Reshaping a minibinder for a bacterial nucleotidyl transferase domain protein

Our target was a bacterial polymerase nucleotidyl transferase domain-containing protein: MKPLKKWENMPSCTEDFLRKIKFSISNLVPNSDIILHGSRVRNEAHEHSDWDLVILVDGPVDKTTTLNIKDCLYDLELENNEIISSIVRTKQEWKSPKYLSLPFRIAVENEGIVL

And this was the starting minibinder, 68 residues long: SEEIRKMLEKIAKELAKKIKEKLKKGKGVSKYELTEQKVKQYKDKFSEEDLKILYFFVKKELKKLLSQ

Predicted starting complex, target first:
Amino acid sequence: MKPLKKWENMPSCTEDFLRKIKFSISNLVPNSDIILHGSRVRNEAHEHSDWDLVILVDGPVDKTTTLNIKDCLYDLELENNEIISSIVRTKQEWKSPKYLSLPFRIAVENEGIVL
Amino acid sequence: SEEIRKMLEKIAKELAKKIKEKLKKGKGVSKYELTEQKVKQYKDKFSEEDLKILYFFVKKELKKLLSQ
């Protein structure tokens, strides 16, 4: 994974959108990690491609926490005319031996951009 | 196709109105959850790609209805 600042060829409007995501989610859930992955980071995206996010939080992920995060992202989608696809996991779960061997987890580790 | 796109736009307008009405009546109703539920009703009628377009159109129409 690499930090957002090291993403070469990033369009400036993309940076603004990602900064809004970082700001909104960090205020809602302190100590969260936000990782962009998928077609947008692989340069395979088209105009209507999703923004794929992994959101890692401390403590348990319950329905209320998940919906609060999803509603926050929903409002950002409306404001910016974008589509966000997100998963919410605990940092403990994401770092577990079982998760580290999953193809999805390996792909996010290799390609991910940390917001 | 253009025909499918027009159908999705029509459905999106109808769904956005229903979502707005539920938000007015609902206490603590998640916009995300409600929109997902409404779009999911069409999962057997449209491709995954067309459902993404429908989801986008629903949010676009809802933005218009929720603005002053």
């Amino acid at each position: 994974m690499k930090p957002l600042k090291k993403w070469e060829n990033m369009p400036s409007c993309t940076e603004d959108f990602l900064r809004k995501i970082k700001f909104s989610i960090s205020n809602l859930v302190p100590n969260s990690d936000i990782i962009l992955h998928g077609s947008r980071v692989r340069n395979e995206a088209h105009e209507h491609s999703d923004w794929d996010l992994v959101i890692l939080v401390d403590g348990p992920v319950d329905k209320t926490t998940t919906l609060n995060i999803k509603d926050c992202l929903y409002d950002l989608e409306l404001e910016n005319n974008e589509i966000i696809s997100s998963i919410v996991r605990t940092k403990q779960e994401w770092k577990s031996p079982k998760y580290l061997s999953l193809p999805f987890r390996i792909a996010v580790e290799n390609e991910g951009i940390v917001l | 196709s253009e025909e499918i796109r027009k159908m999705l736009e029509k459905i999106a307008k109808e769904l956005a109105k229903k979502i707005k009405e539920k938000l007015k009546k609902g206490k603590g109703v998640s916009k995300y959850e409600l929109t997902e539920q409404k779009v999911k009703q069409y999962k057997d009628k449209f491709s995954e790609e067309d459902l993404k377009i429908l989801y986008f159109f629903v949010k676009k129409e809802l933005k218009k209805l929720l603005s002053q």

The site lay along a target helix carrying L67, K70, D71, Y74, D75, E77 and L78, and spread to nearby D50, N81 and I83. The binder met it in two places. Around the start of its second helix, S30, K31 and Y32 hydrogen-bonded to the target's D71, E33 paired with the target's K63, and T35 rested against the target's Y74. Its third helix covered the rest, from the target's D50 across to Y74 and L78.

Every structure and binding effect here was computed, not measured. Each variant made one or two swaps in the best binder so far, which I'll call the template.

We began with K31E/Y32F, and with those swaps made, predicted binding was far poorer. The binder's K31 had formed a salt bridge with the target's D75. Glutamate put a negative charge beside that aspartate, and the backbone hydrogen bond from position 31 to the target's D71 disappeared. F32, meanwhile, left the target's L67 and touched Y74. Charge repulsion seemed the likeliest culprit, though the two swaps weren't tested apart.

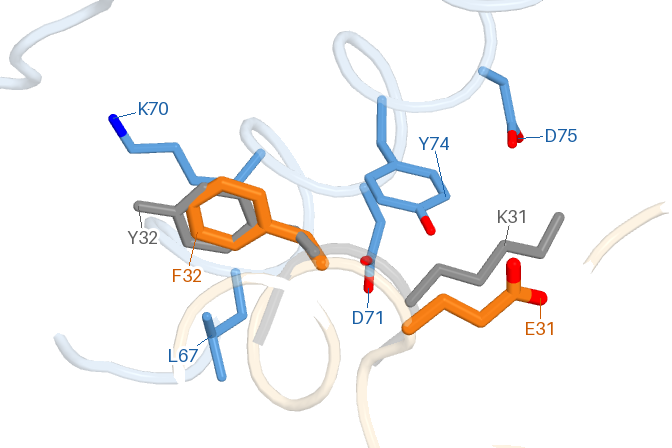
K31E/Y32F near the target's L67, D71, Y74 and D75, with old side chains in gray, new ones in orange and target residues in blue. Each close-up shows one of several predicted models, with close polar atoms joined by dashes; a bond that most other predictions lack is treated as absent in the text.

With S30I/K52R in place, the modelled binder engaged the target far worse than the template did. S30 had hydrogen-bonded to the target's D71, and K52 had paired with the target's D50. An isoleucine side chain can't make that hydrogen bond, while arginine at least keeps the charge. But the variant found no reliable position on the target, so neither swap could be singled out.

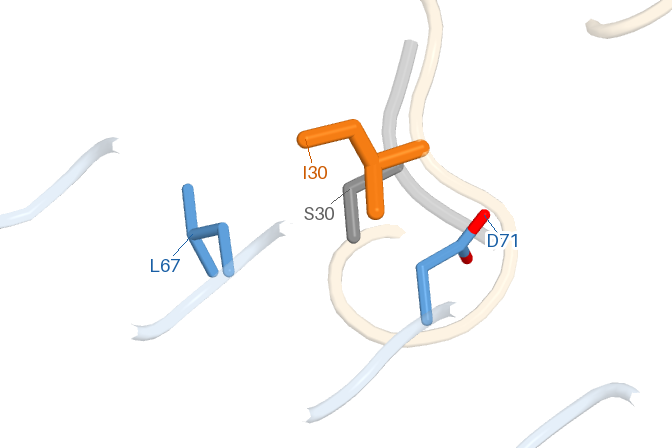
S30I beside the target's L67 and D71.

Given K31Y/F56Y, the next variant was expected to fall far short of the template in binding. How it would dock was unclear. Tyrosine at 31 removed the charge facing the target's D75, and tyrosine at 56 added a hydroxyl to a ring that had leaned on the target's N81 and I83. Either could have hurt.

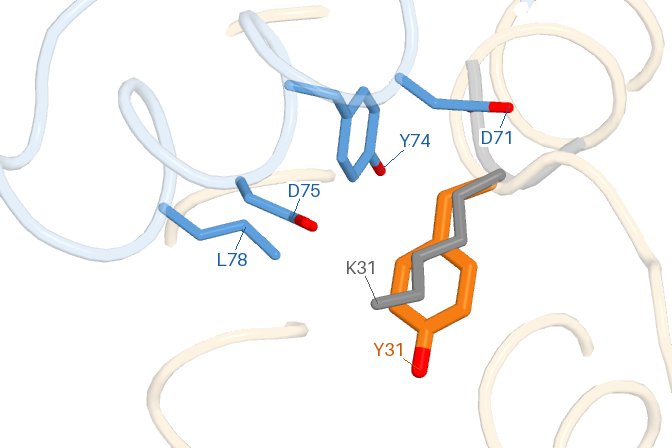
K31Y with the target's D71, Y74, D75 and L78.

When S30K/K31H was made, binding was likely to be much poorer. You might think a lysine at 30 could stand in for the one lost next door, since histidine is mostly uncharged at neutral pH. But it also replaced the serine that had bonded to the target's D71, and no trustworthy complex emerged. Perhaps the charge had to sit in a particular place.

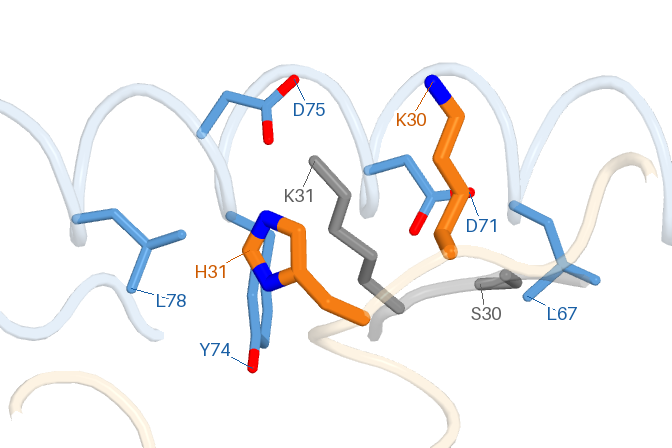
S30K/K31H laid onto the template's pose, near the target's L67, D71, Y74 and D75.

With K31N/T35S, predicted engagement was far weaker than the template's. Asparagine is polar but can't form a salt bridge with the target's D75. T35 had both hydrogen-bonded to the target's Y74 and nestled against it, and serine kept the hydroxyl but lost the methyl group. Both losses were plausible causes, though the docking was too uncertain to check.

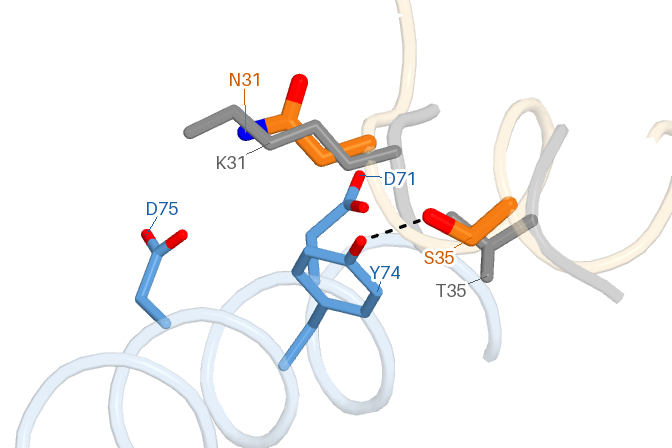
K31N/T35S facing the target's D71, Y74 and D75.

The Y32W/T35I variant was expected to trail the template in binding by a wide margin. Y32 had lain across the target's L67, K70 and D71, and tryptophan brought a larger ring there. Isoleucine removed the hydroxyl that T35 could offer the target's Y74. With no settled arrangement to inspect, this pair alone couldn't tell us which change mattered.

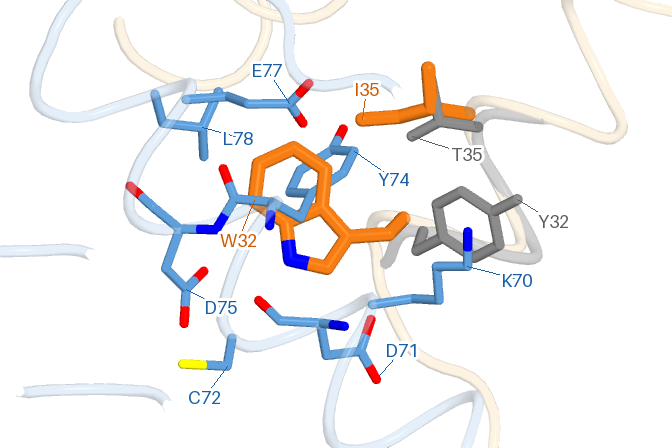
Y32W/T35I laid onto the template's pose, with the target's K70, D71, Y74 and D75.

With just K31S made, computed binding was far poorer. The binder no longer had a convincing placement, and this time a single swap was responsible. Serine still has the backbone group that had bonded to the target's D71, so I'd infer that the lysine side chain itself mattered, with its long stem against the target's Y74 and its charged tip at D75.

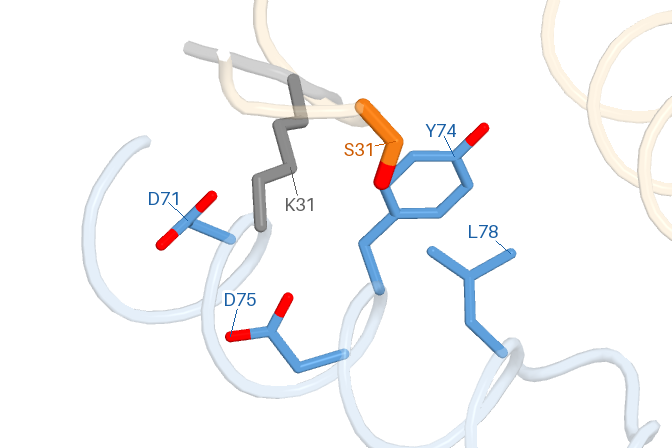
K31S near the target's D71, Y74, D75 and L78.

Carrying K31D/K59R, the binder was predicted to engage the target much less well than the template. Arginine could in principle have kept K59's salt bridge to the target's E77. Aspartate at 31, however, brought a short acidic side chain to a spot bordered by the target's D71 and D75. Repulsion was a reasonable guess, without a dependable structure to confirm it.

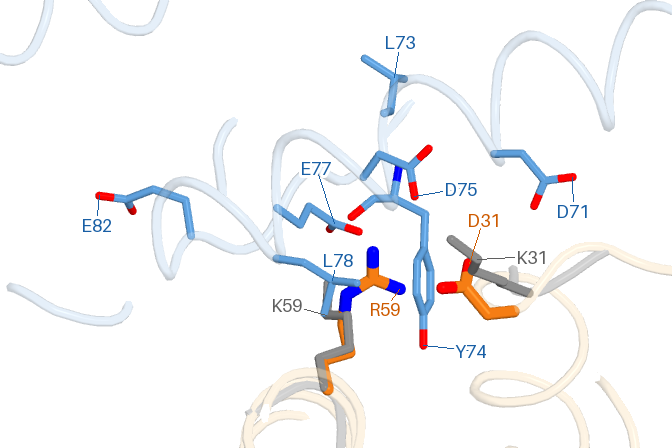
K31D/K59R laid onto the template's pose, beside the target's D71, Y74, D75 and E77.

Given Y32W alone, the variant was expected to roughly equal the template in binding. Tryptophan kept the backbone hydrogen bond to the target's D71 and stayed against L67 and K70, while trading its packing against D71 for Y74. That looked like an even exchange, and the template stayed as it was. It also suggested that T35I had been the trouble in Y32W/T35I.

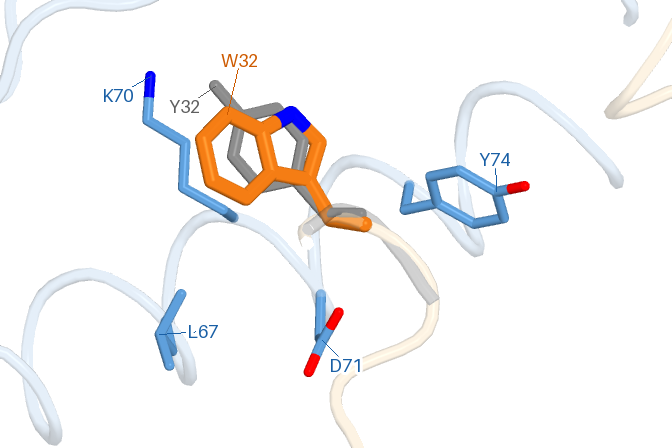
Y32W among the target's L67, K70, D71 and Y74.

Once S30Y/T35Y was made, binding was likely to be far poorer. Serine and threonine had hydrogen-bonded to the target's D71 and Y74, respectively. Tyrosine has a hydroxyl too, but carries it at the far end of a bulky ring. The rings may simply not have fitted, although the binder's position was too doubtful to show that.

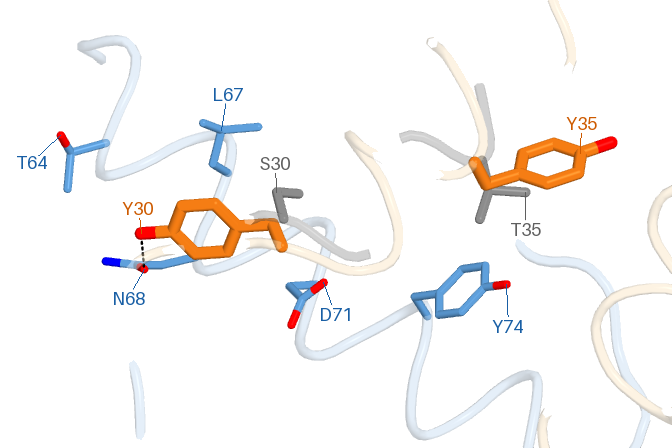
S30Y/T35Y with the target's L67, N68, D71 and Y74.

With K31R/Y32W in place, the modelled binder engaged the target better than the template did. Arginine preserved the salt bridge to the target's D75, the contact with Y74 and the backbone bond to D71, and it now pressed against D71 as well. W32 made the same contacts as it had alone. Farther off, the binder's Y55 gained a hydrogen bond to the target's E77, and F56 shifted from the target's N81 to H48. Since Y32W by itself had made little difference, arginine probably supplied the gain, alone or together with tryptophan. Its long stem and broad positive end would suit an aromatic ring flanked by acids. Both swaps went into the template.

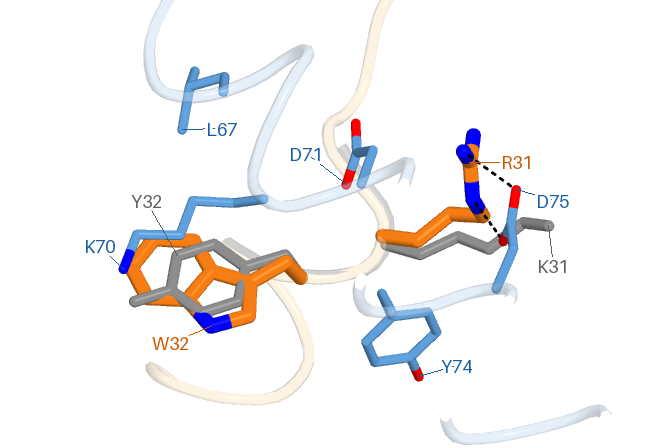
K31R/Y32W against the target's L67, K70, D71, Y74 and D75.

Given K59A, the variant was expected to surpass that new template in binding. Lysine had made a salt bridge to the target's E77 and a hydrogen bond to the backbone of Y74. Alanine gave up both, yet still touched the target's Y74 and L78. Its neighbours rearranged: the binder's K52 reached the target's I83 as Y55 left it, and F56 exchanged the target's H48 for L78 and N81. A small, helix-friendly residue may have let the third helix settle more comfortably, so a salt bridge on a structure isn't proof that a residue is earning its place. A59 was carried forward.

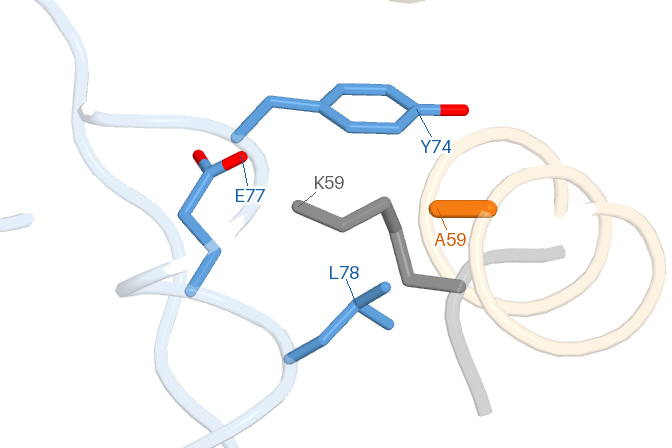
K59A opposite the target's Y74, E77 and L78.

When T35L/A59P was made, predicted binding became far poorer. Both positions had touched the target's Y74, and the variant had no clear way of sitting there. Leucine couldn't supply threonine's hydrogen bond, while proline inside the third helix would be expected to disturb its backbone. Either might have been enough.

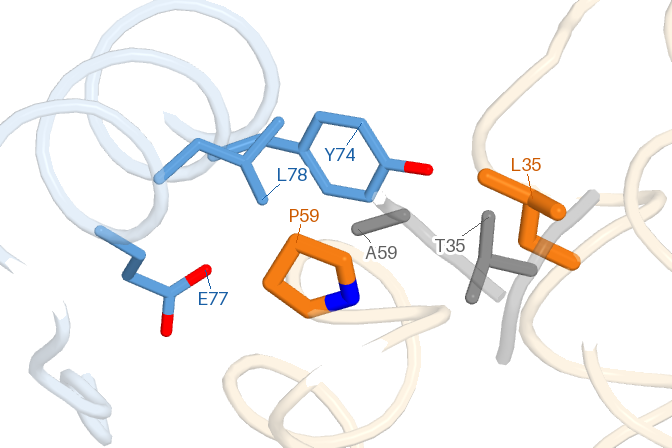
T35L/A59P laid onto the template's pose, near the target's Y74, E77 and L78.

With R31F in place, computed engagement was much worse than the template's. Phenylalanine might have lain against the target's Y74, but it had no charge to offer D75, and no credible docking was found. As with serine earlier, the natural reading was that this position needed a positive charge, and that bulk was no substitute.

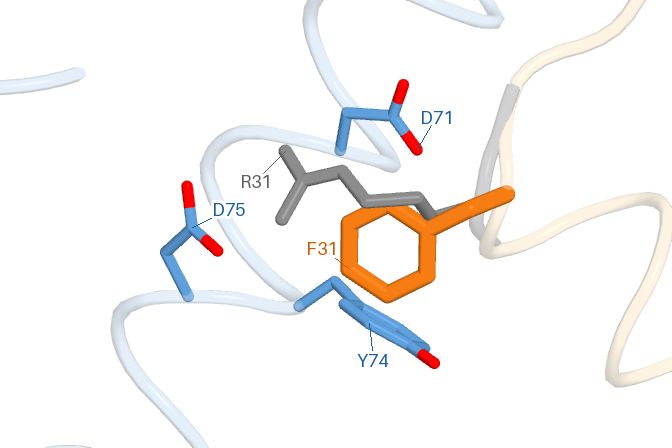
R31F laid onto the template's pose, with the target's D71, Y74 and D75.

The E49D/F56L variant was expected to outdo the template in binding. E49 had only grazed the target's H46 and H48, whereas the shorter aspartate settled against H48. Leucine at 56 kept the target's N81, let go of L78 and picked up E77 and I83. The binder's K52 also gained a hydrogen bond to the backbone of the target's H48, and Y55 returned to the target's I83. Smaller side chains may have helped this helix fit the target's loops, but the credit couldn't be divided. Both joined the template.

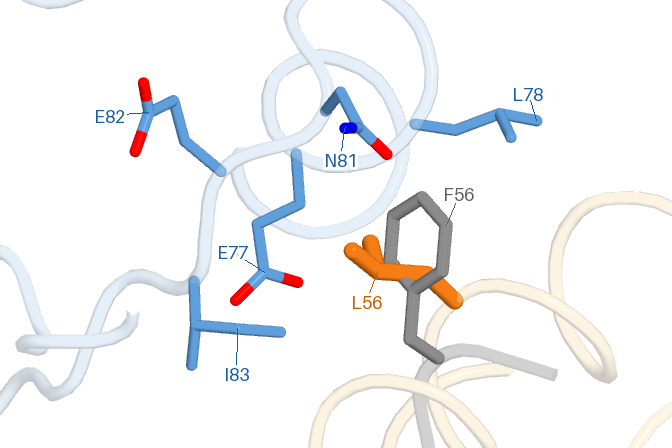
F56L beside the target's E77, L78, N81 and I83.

With L56N/K63L made in the binder, binding was likely to be far poorer. Asparagine only brushed the target's N81 and I83, where leucine had been well seated. The binder's K63 had rested on the target's L78, but its replacement found no lasting partner. The binder's D49 and K52 also lost interactions with the target's H48. A new hydrogen bond from its K60 to the target's N81 apparently didn't make up for the looser packing.

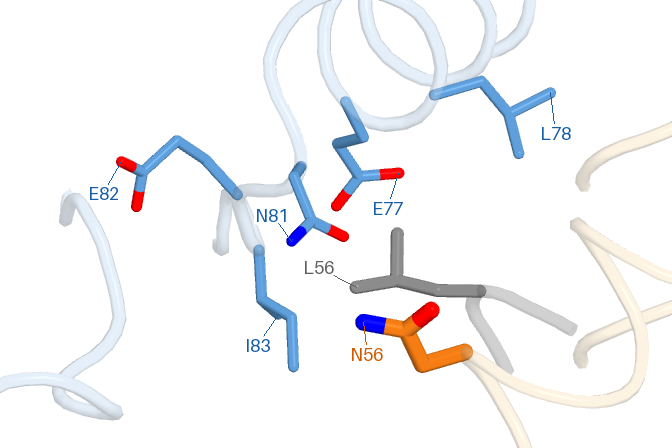
L56N near the target's E77, L78, N81 and I83.

With E33Q/V58Y in place, the binder was predicted to engage the target far worse than the template. Glutamine stayed against the target's L67 but lost the salt bridge to the target's K63. Tyrosine at 58 hydrogen-bonded to the target's Y74, which valine had scarcely reached, but the binder's Y55 came away from Y74, and D49 and K52 again lost interactions with the target's H48. The missing charge, crowding by the new ring, or both could have been responsible.

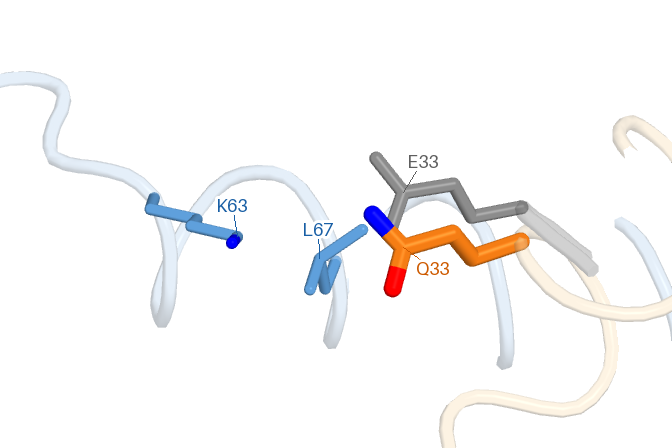
E33Q with the target's K63 and L67.

That left K31R/Y32W/E49D/F56L/K59A as the best design overall, predicted to bind far better than the start, with a confidently modelled interface: SEEIRKMLEKIAKELAKKIKEKLKKGKGVSRWELTEQKVKQYKDKFSEDDLKILYLFVAKELKKLLSQ

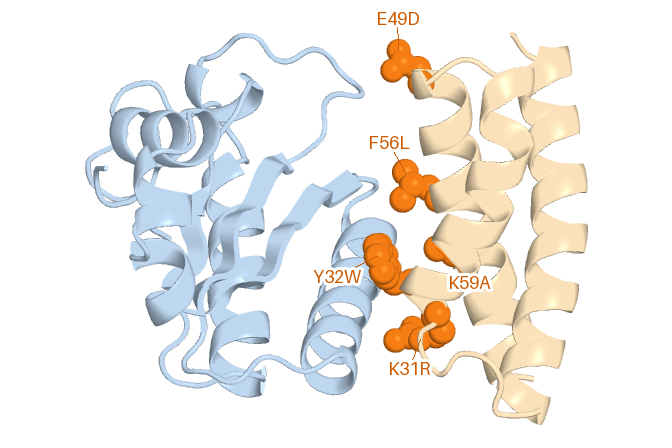
The whole final complex, with the target in pale blue, the binder in pale orange and the side chains that differ from the start as orange spheres.

So what did this target want? At binder position 31, the predictions favored a long, positive side chain lying on the target's Y74 and pairing with D75, with arginine alongside W32 doing best. At 32, tyrosine or tryptophan could cover the target's L67 and K70. Around them, the best design kept small hydroxyl residues at 30 and 35 for the target's D71 and Y74, and an acid at 33 for the target's K63, although those positions were only ever changed in pairs.

Along the third helix, the predictions favored modest side chains: alanine at 59, and leucine at 56 together with aspartate at 49. The binder's K52 and Y55 supplied polar links to the target's D50 and E77. What they disfavored was an acidic or neutral residue at 31 and, on the less certain evidence of paired swaps, bulk at 30, 35 or 58, a small polar residue at 56, and proline within the helix.